The target is profilin from Dothideomycetes, and the binder is a 93-residue minibinder.

Target sequence: MREVVNAFKDKGDATGVKAVQSTGLHIAGEKFIVLKADERSLYGKKGREGIVIVKTTQALLVTHYPETVQPGAAANTVEQLADYLIGVGY

Starting binder sequence: QSLLKLVLKKIKKLTKKNGMPVGVRVSPGGRIAIAVADADDDVEEVLEEVLKMKSKEELEKLFEKRKKKIEKRRKKKGKKKLKLIFINIYLLN

Modelled complex:
Amino acid sequence: MREVVNAFKDKGDATGVKAVQSTGLHIAGEKFIVLKADERSLYGKKGREGIVIVKTTQALLVTHYPETVQPGAAANTVEQLADYLIGVGY
Amino acid sequence: QSLLKLVLKKIKKLTKKNGMPVGVRVSPGGRIAIAVADADDDVEEVLEEVLKMKSKEELEKLFEKRKKKIEKRRKKKGKKKLKLIFINIYLLN
Repeated sequence: MREVVNAFKDKGDATGVKAVQSTGLHIAGEKFIVLKADERSLYGKKGREGIVIVKTTQALLVTHYPETVQPGAAANTVEQLADYLIGVGY
Repeated sequence: QSLLKLVLKKIKKLTKKNGMPVGVRVSPGGRIAIAVADADDDVEEVLEEVLKMKSKEELEKLFEKRKKKIEKRRKKKGKKKLKLIFINIYLLN
């Protein structure tokens, strides 16, 4: 979790590129290639598997999805839950 | 409103919209709540069941029981494997 928290705090370089976008994101000994990283969301892939991490006002939503789940389906689900939580104060 | 109740209401709605069951793990202040809901589930019934559990072991058993129930519903609809995504929710404060 420390690397994830640091990634959200990272303002990036002069072009807005965060460190994890260059180095990858390491979770539980696995390296994920970072496809997108902004103030709220981190999307990573390892082969056909992926990870979606979304920060809300008070919470961090972390999902690892298997190859049988489409990346867009996973991302939409997590982002929609995040939107809801933000809207109710979490 | 408890975070768990809000999450259960939303994941049921998301499951209905997206056709993919959502399991959640909420770890507020050292207490763990584990839940899953399908479009056919009654949110208040699921919430009541989860709140009755007094240990992590009971919650995990309930989660697996509900997961199997959802899996059977999917098989009856001709779907292959349960394609559940599991969202871990960590409170930052």

All structures and effects described here come from a predictive model, and none has been measured experimentally.

With I87R and N93L applied to the starting design, which is the first reference, predicted binding is greatly reduced. Binder I87, on the third strand, lies against target L61, T63, V78 and L81, whereas N93, at the chain end, has no lasting contact. The variant cannot be placed on the target with confidence. Burying a charged arginine in this largely nonpolar patch is the likelier cause, although the two substitutions are not tested separately.

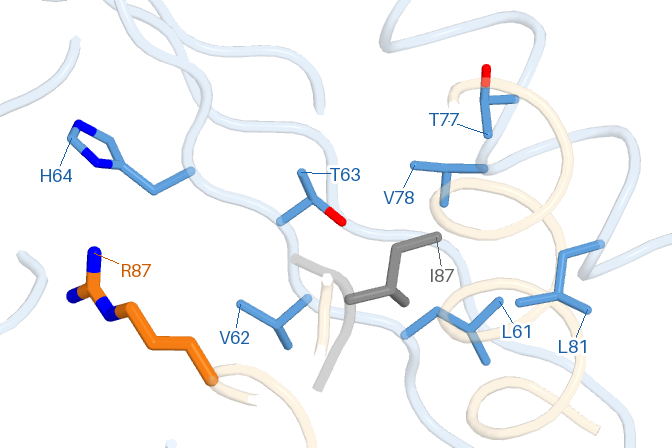
I87R, laid onto the reference pose, near target L61, T63, V78 and L81, with the old side chain in gray, the new one in orange and target residues in blue. Only one of the repeated predictions is pictured each time, with dashes for its possible hydrogen bonds; the discussion ignores those that don't recur across predictions.

The expected effect of L6K and L91K on affinity is detrimental. L6, in the binder's first helix, rests on target Y84 and Y90, while K6 retains only Y84. L91, on the third strand, also meets target Y90, but K91 merely grazes target Q58 and A59. Both substitutions thus withdraw a leucine from the same aromatic ring, and new packing by binder N88 and L92 apparently does not compensate.

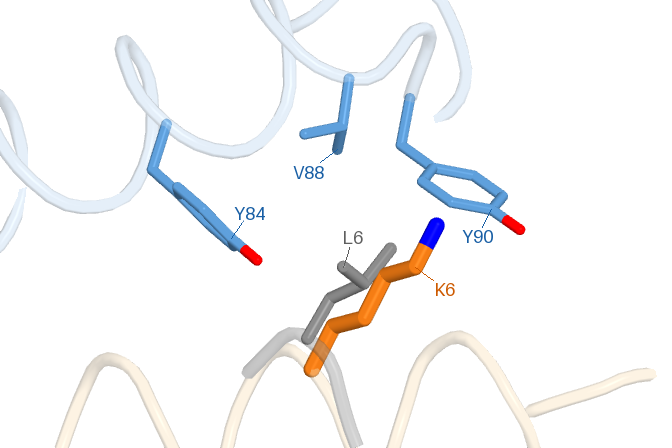
L6K beside target Y84, V88 and Y90.

For I89Y, L91F, L92Y and N93S together, modelled binding gets much worse. In the reference, binder I89 contacts target L61 and L91 contacts target Y90. Binder L92 sits against target K55, Q58 and A59 and forms a backbone hydrogen bond with Q58. No reliable complex is obtained for the variant. Three aromatic rings may be too bulky for a stretch that runs so close to the target, but no single substitution can be blamed.

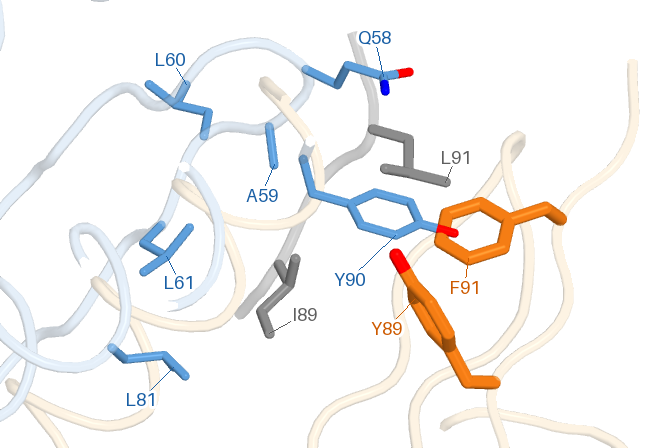
L91F and I89Y, laid onto the reference pose, with target Q58, A59, L60, L61, L81 and Y90.

Applied to the reference, L6R, L14V, I85A and N93R are predicted to strongly disfavor binding. Binder R6 only brushes target Y84 and V88, in place of the leucine's packing on the two tyrosines. In the same helix, V14 reaches target T77 and Q80 but no longer L81. On the third strand, A85 gives up target T63, V69 and T77 for Y65, and nearby I87 loses target V78. Binder R93 makes no persistent contact. Thinner nonpolar packing at several sites plausibly outweighs the contacts gained by binder N18 and M20.

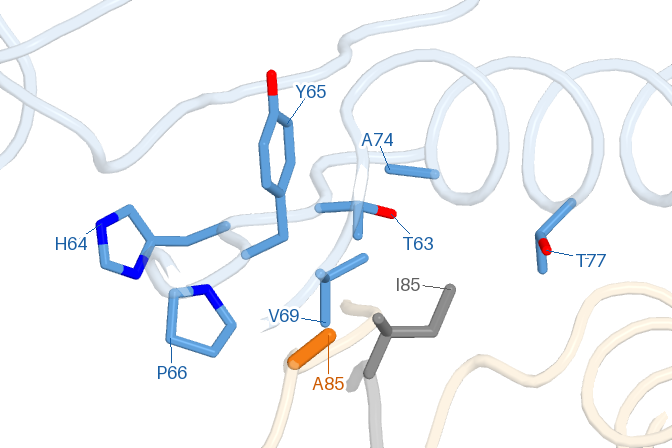
I85A with target T63, Y65, V69 and T77.

With V22I and L91D applied, computed binding is greatly reduced. V22, on the binder's first strand, has only marginal contact with target T77, while L91 lies against target Y90. The variant has no dependable pose. A short, charged aspartate is a poor replacement for leucine beside an aromatic ring, which is consistent with the earlier lysine variant, although V22I may also contribute.

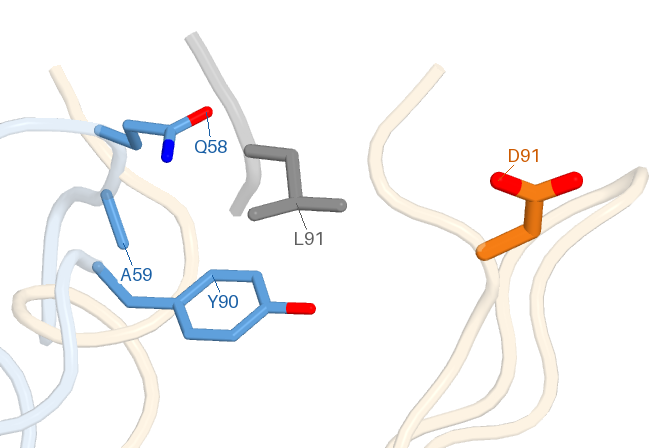
L91D, laid onto the reference pose, near target Q58, A59 and Y90.

The predicted effect of L47Y on affinity is beneficial. Position 47 lies in the binder's second helix, and neither leucine nor tyrosine makes lasting contact with the target. The contacts therefore do not explain the gain, which may arise within the binder's own fold. L47Y is carried forward, and this variant becomes the reference.

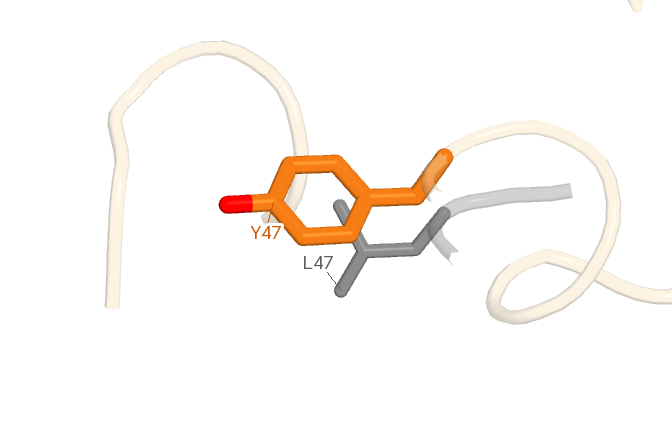
L47Y, with no target residue close enough to be drawn.

When it comes to L14N, I87W, N88L and Y90N, predicted binding gets much worse. All four alter interface residues. Binder L14 covers target Q80 and L81, and I87 fills the patch around target L61 and V78. Binder N88 hydrogen-bonds to target V62 through both backbone and side chain, while binder Y90 rests on target M1 and V62 and pairs with the L60 backbone. The model finds no trustworthy arrangement for the variant. Crowding by tryptophan and the loss of nonpolar surface to two asparagines are both plausible causes.

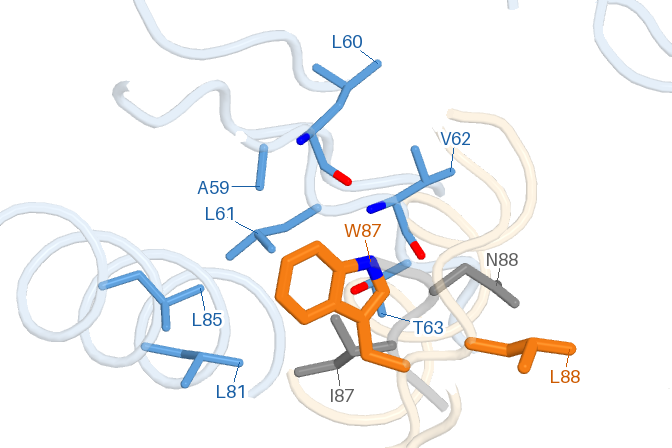
I87W and N88L, laid onto the reference pose, with target L60, L61, V62, T63 and L81.

Applied to the reference, L3I, K10F, I87L and Y90F disfavor binding in the model. In the binder's first helix, I3 adds target L85 to its contact with target Y90, and F10 adds target Q80 to L81 and Y84, but neighboring L14 loses Q80 and L81. Binder F90 keeps the tyrosine's contacts. Binder L87 retains only target L61, losing T63, V78 and L81, which suggests that isoleucine's shape matters here as well as its hydrophobicity. A new backbone hydrogen bond between binder F86 and target H64 does not rescue the variant.

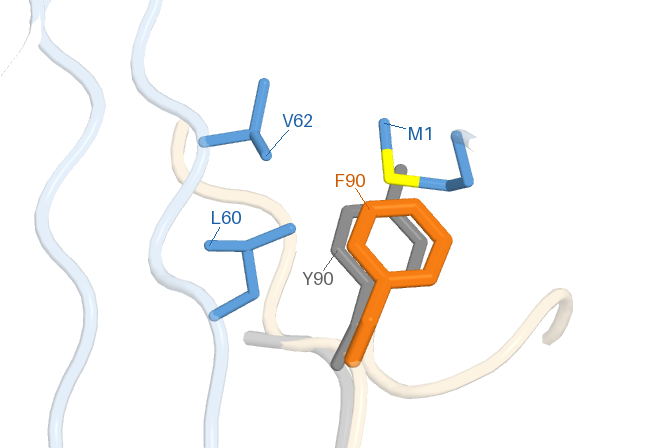
Binder Y90F with target M1, L60 and V62.

With L82P and L84Y applied, binding is expected to be enhanced. Both lie in the loop leading into the binder's third strand. Position 82 has no steady target contact before or after, and Y84, like the leucine, only skims target V69. Between them, binder K83 gains a hydrogen bond to the backbone of target T68, while M20 loses target A73 and the N88 side chain loses its bond to target V62. Proline may restrict the loop to a suitable shape, though its contribution is not isolated. Both substitutions enter the reference.

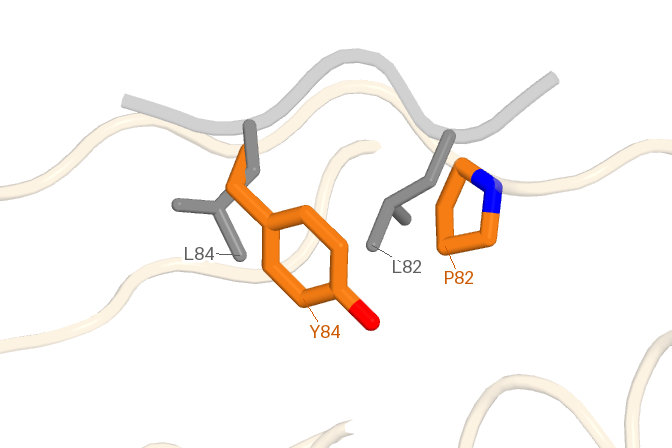
L84Y and L82P, with no target residue near enough to be shown.

The computed effect of T15I on affinity is strongly detrimental. Neither side chain at this position in the binder's first helix contacts the target steadily. Elsewhere, binder I87 loses target L61, K83 loses its hydrogen bond to target T68, and V7 gains target L85. The larger, nonpolar residue may alter how the helix sits against the rest of the binder, but this explanation is indirect.

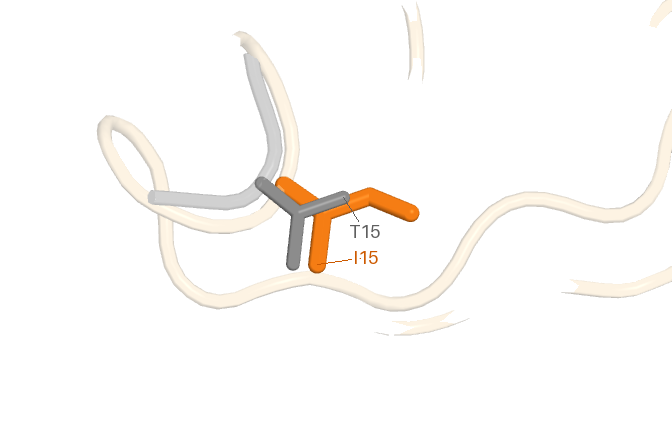
T15I, with no target residue within drawing range.

For L3H and L92I, modelled binding gets much worse. Binder H3 still meets target Y90. Binder I92 keeps target K55, Q58 and A59, preserves the backbone hydrogen bond with Q58 and adds L60. The only contact lost is the hydrogen bond from binder K83 to target T68, so the contacts account poorly for so large a decline. The more polar histidine may be an inferior partner for the tyrosine ring.

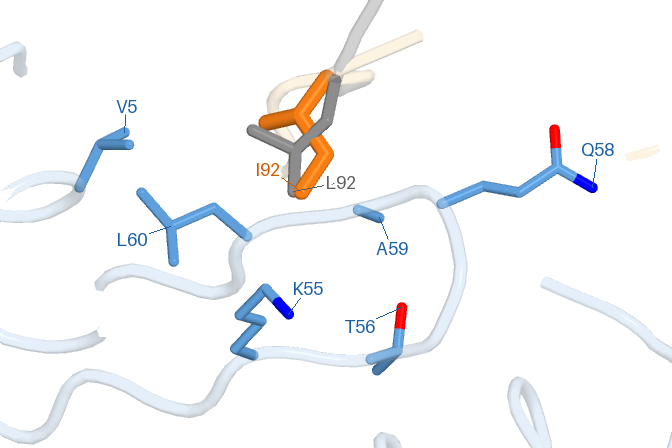
L92I with target K55, Q58, A59 and L60.

Applied to the reference, L6I, K83M, Y84F and Y90Q are predicted to disfavor binding. Binder I6 keeps target Y84 but loses target Y90. M83 stays against target T68 without the hydrogen bond, and F84 loses the faint contact with target V69. Binder Q90 preserves backbone pairing with target L60 but no longer covers M1 and V62. Reduced packing at positions 6 and 90 is a reasonable explanation, with the strand pairing alone apparently insufficient to maintain the interaction.

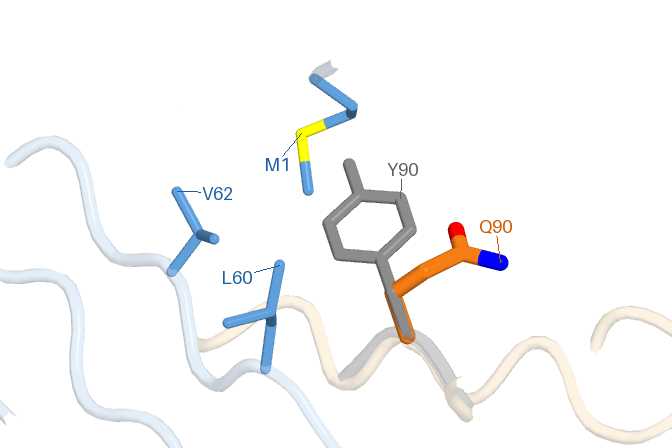
Binder Y90Q with target M1, L60 and V62.

With G19E applied, predicted binding is reduced. Position 19, in the loop after the binder's first helix, has no lasting target contact in either form. Binder M20 and I85 even regain target A73 and T63, respectively, so the contacts do not explain the outcome. Glycine at the end of a helix often adopts backbone angles that other residues tolerate poorly, which may apply here.

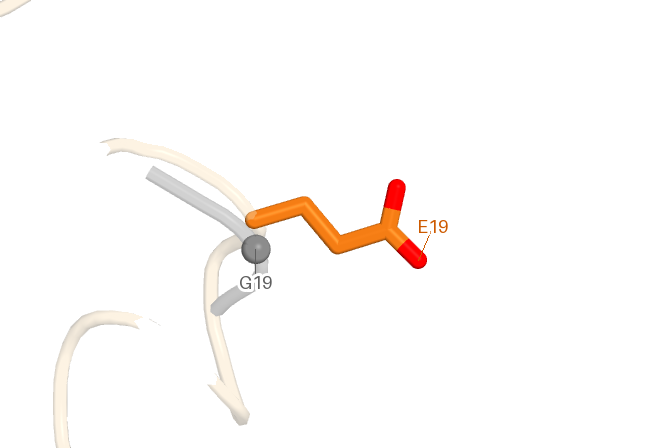
G19E, with no target residue close enough to appear.

The expected effect of K17G, P28Q, A37I and K56E on affinity is beneficial. Binder G17 gives up a slight contact with target Q80, and Q28, on the first strand, comes just within reach of target Y90. I37, on the second strand, and E56, in the third helix, make no steady target contact. The binder's first helix engages more fully: I11 now meets target L81, L14 adds target T77, and N18 recovers the hydrogen bond to T77 seen in the starting design. This closer fit may explain the gain, which cannot be assigned to one substitution. All four are carried into the new reference.

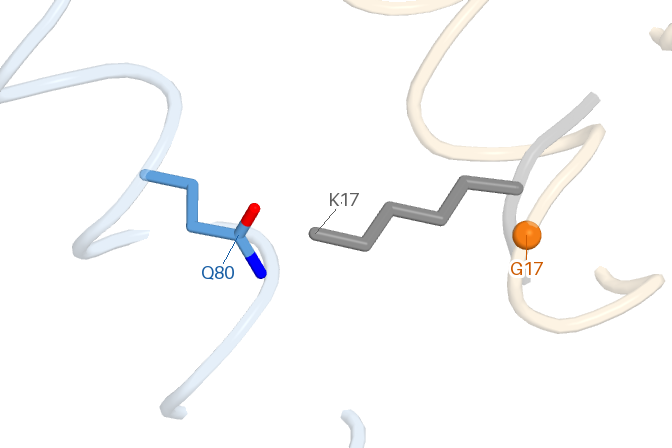
K17G beside target Q80.

When it comes to L3R, computed binding gets worse. Binder R3 keeps the leucine's packing on target Y90 and adds a hydrogen bond to it. However, binder L6 and L91 both lose contact with that tyrosine, and L91 also loses target Q58. The arginine appears to gain a polar interaction at the expense of the leucine cluster around the ring, a poor exchange at this site.

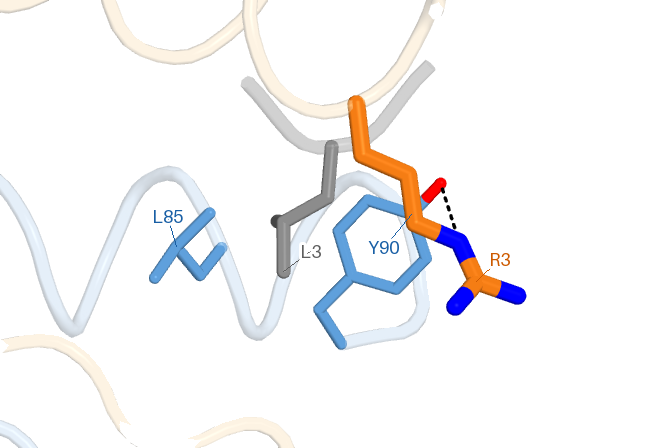
L3R with target L85 and Y90.

Applied to the reference, Y84V and I85Y strongly disfavor binding in the model. Binder V84 loses the marginal contact with target V69. Binder I85 rests on target T77, whereas Y85 extends to T63, Y65, V69 and A74 and leaves T77. Binder N18 and K83 lose their hydrogen bonds to target T77 and T68, although N88 regains one to target V62. The large ring may displace the neighboring helix end and loop, but Y84V could share responsibility.

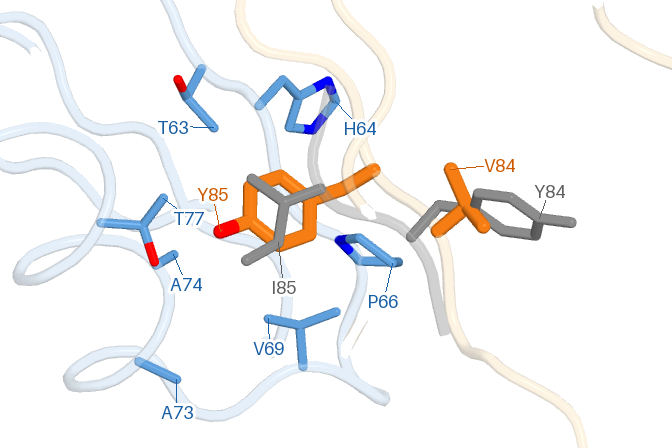
Binder I85Y and Y84V with target T63, V69, A74 and T77.

With L14F applied, binding is expected to be reduced. Binder F14 touches the same target residues as leucine, namely T77, Q80 and L81. Around it, binder N18 and K83 lose their hydrogen bonds, I85 moves from target T77 to V69, and M20 and K83 pick up target V69 and P66, respectively. Phenylalanine seems too large to occupy this site without shifting its neighbors away from T77.

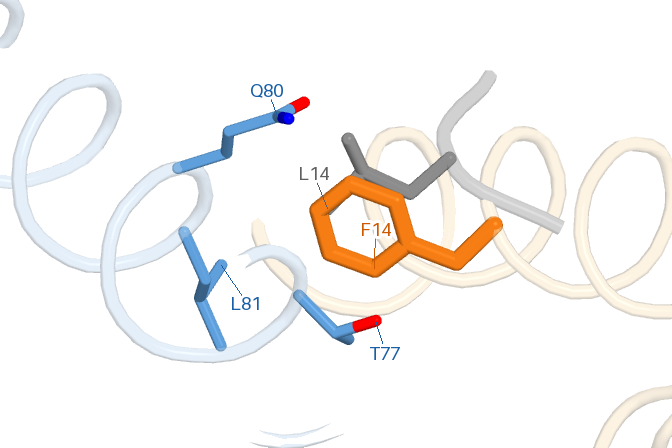
L14F against target T77, Q80 and L81.

No appreciable effect on affinity is predicted for binder Y90F alone. Phenylalanine preserves both the packing on target M1 and V62 and the backbone hydrogen bond with L60. The hydroxyl thus appears dispensable, and the decline in the earlier variant containing Y90F probably came from its other substitutions. The reference keeps tyrosine.

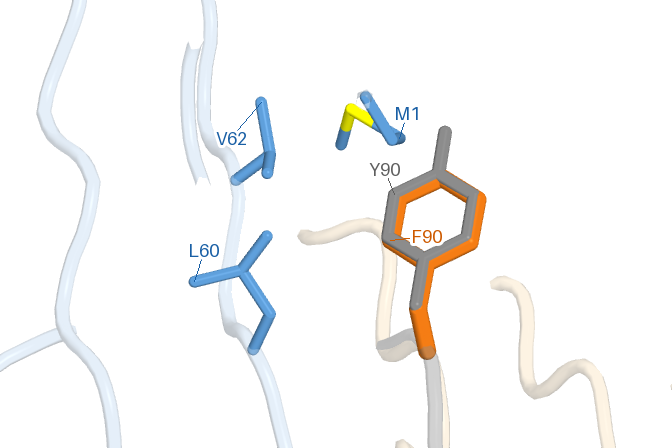
Binder Y90F beside target M1, L60 and V62.

For K83H, modelled binding stays about where it was. Binder H83 still lies against target T68 but lacks the lysine's hydrogen bond to its backbone. That bond evidently contributes little, so its loss is unlikely to explain the declines in earlier variants. The reference keeps lysine.

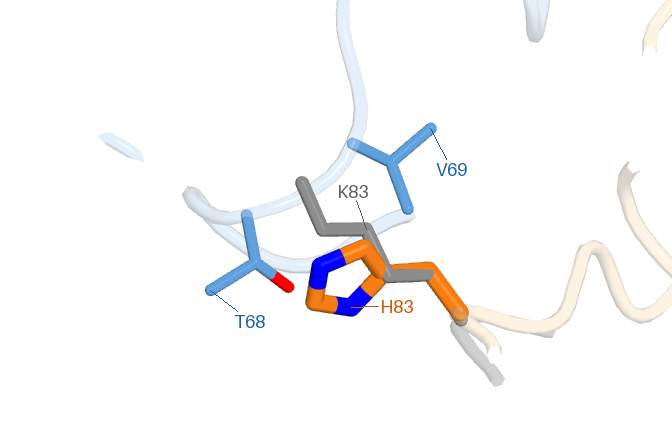
K83H with target T68 and V69.

The best design overall carries K17G, P28Q, A37I, L47Y, K56E, L82P and L84Y. Its modelled interface is confident, and it is predicted to bind far better than the starting design.

Final binder sequence: QSLLKLVLKKIKKLTKGNGMPVGVRVSQGGRIAIAVIDADDDVEEVYEEVLKMKSEEELEKLFEKRKKKIEKRRKKKGKKKPKYIFINIYLLN

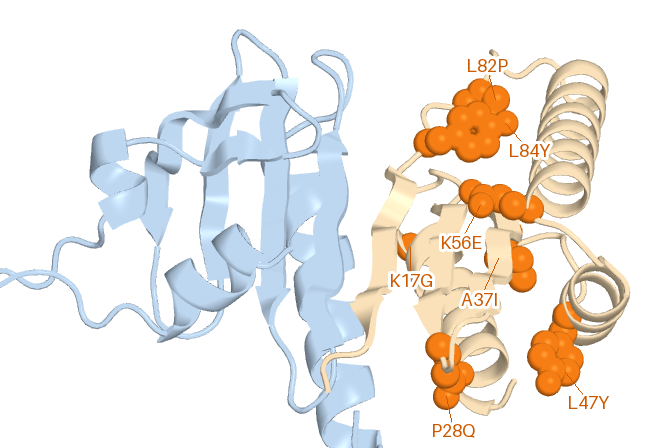
The final complex, with the target in pale blue, the binder in pale orange and side chains that differ from the start as orange spheres.

For this target, the predictions favor a binder that pairs a strand with the target's exposed strand edge and lays a helix alongside. Backbone hydrogen bonds join binder N88, Y90 and L92 to target V62, L60 and Q58. Along that strand, the favored side chains are isoleucine at 85 against target T77, isoleucine at 87 against target L61, V78 and L81, and isoleucine at 89 against L61. Position 90 suits an aromatic ring, either tyrosine or phenylalanine, over target M1 and V62, and leucine at 92 covers target K55 and Q58 to L60. Binder leucines 3, 6 and 91 surround target Y90. Further along the helix, binder K10, I11 and L14 cover target L81, with K10 also reaching target Y84 and N18 hydrogen-bonding to target T77.

The predictions disfavor variants that put charged residues at binder positions 3, 6, 87 or 91, or larger rings at 14, 85, 87, 89, 91 or 92, although among these only L3R and L14F are tested alone. They also favor keeping binder T15 and G19, despite their lack of direct contact, while position 83 accepts lysine or histidine. Every predicted gain comes from substitutions at the margin of the interface or away from it, with the central aliphatic side chains left in place.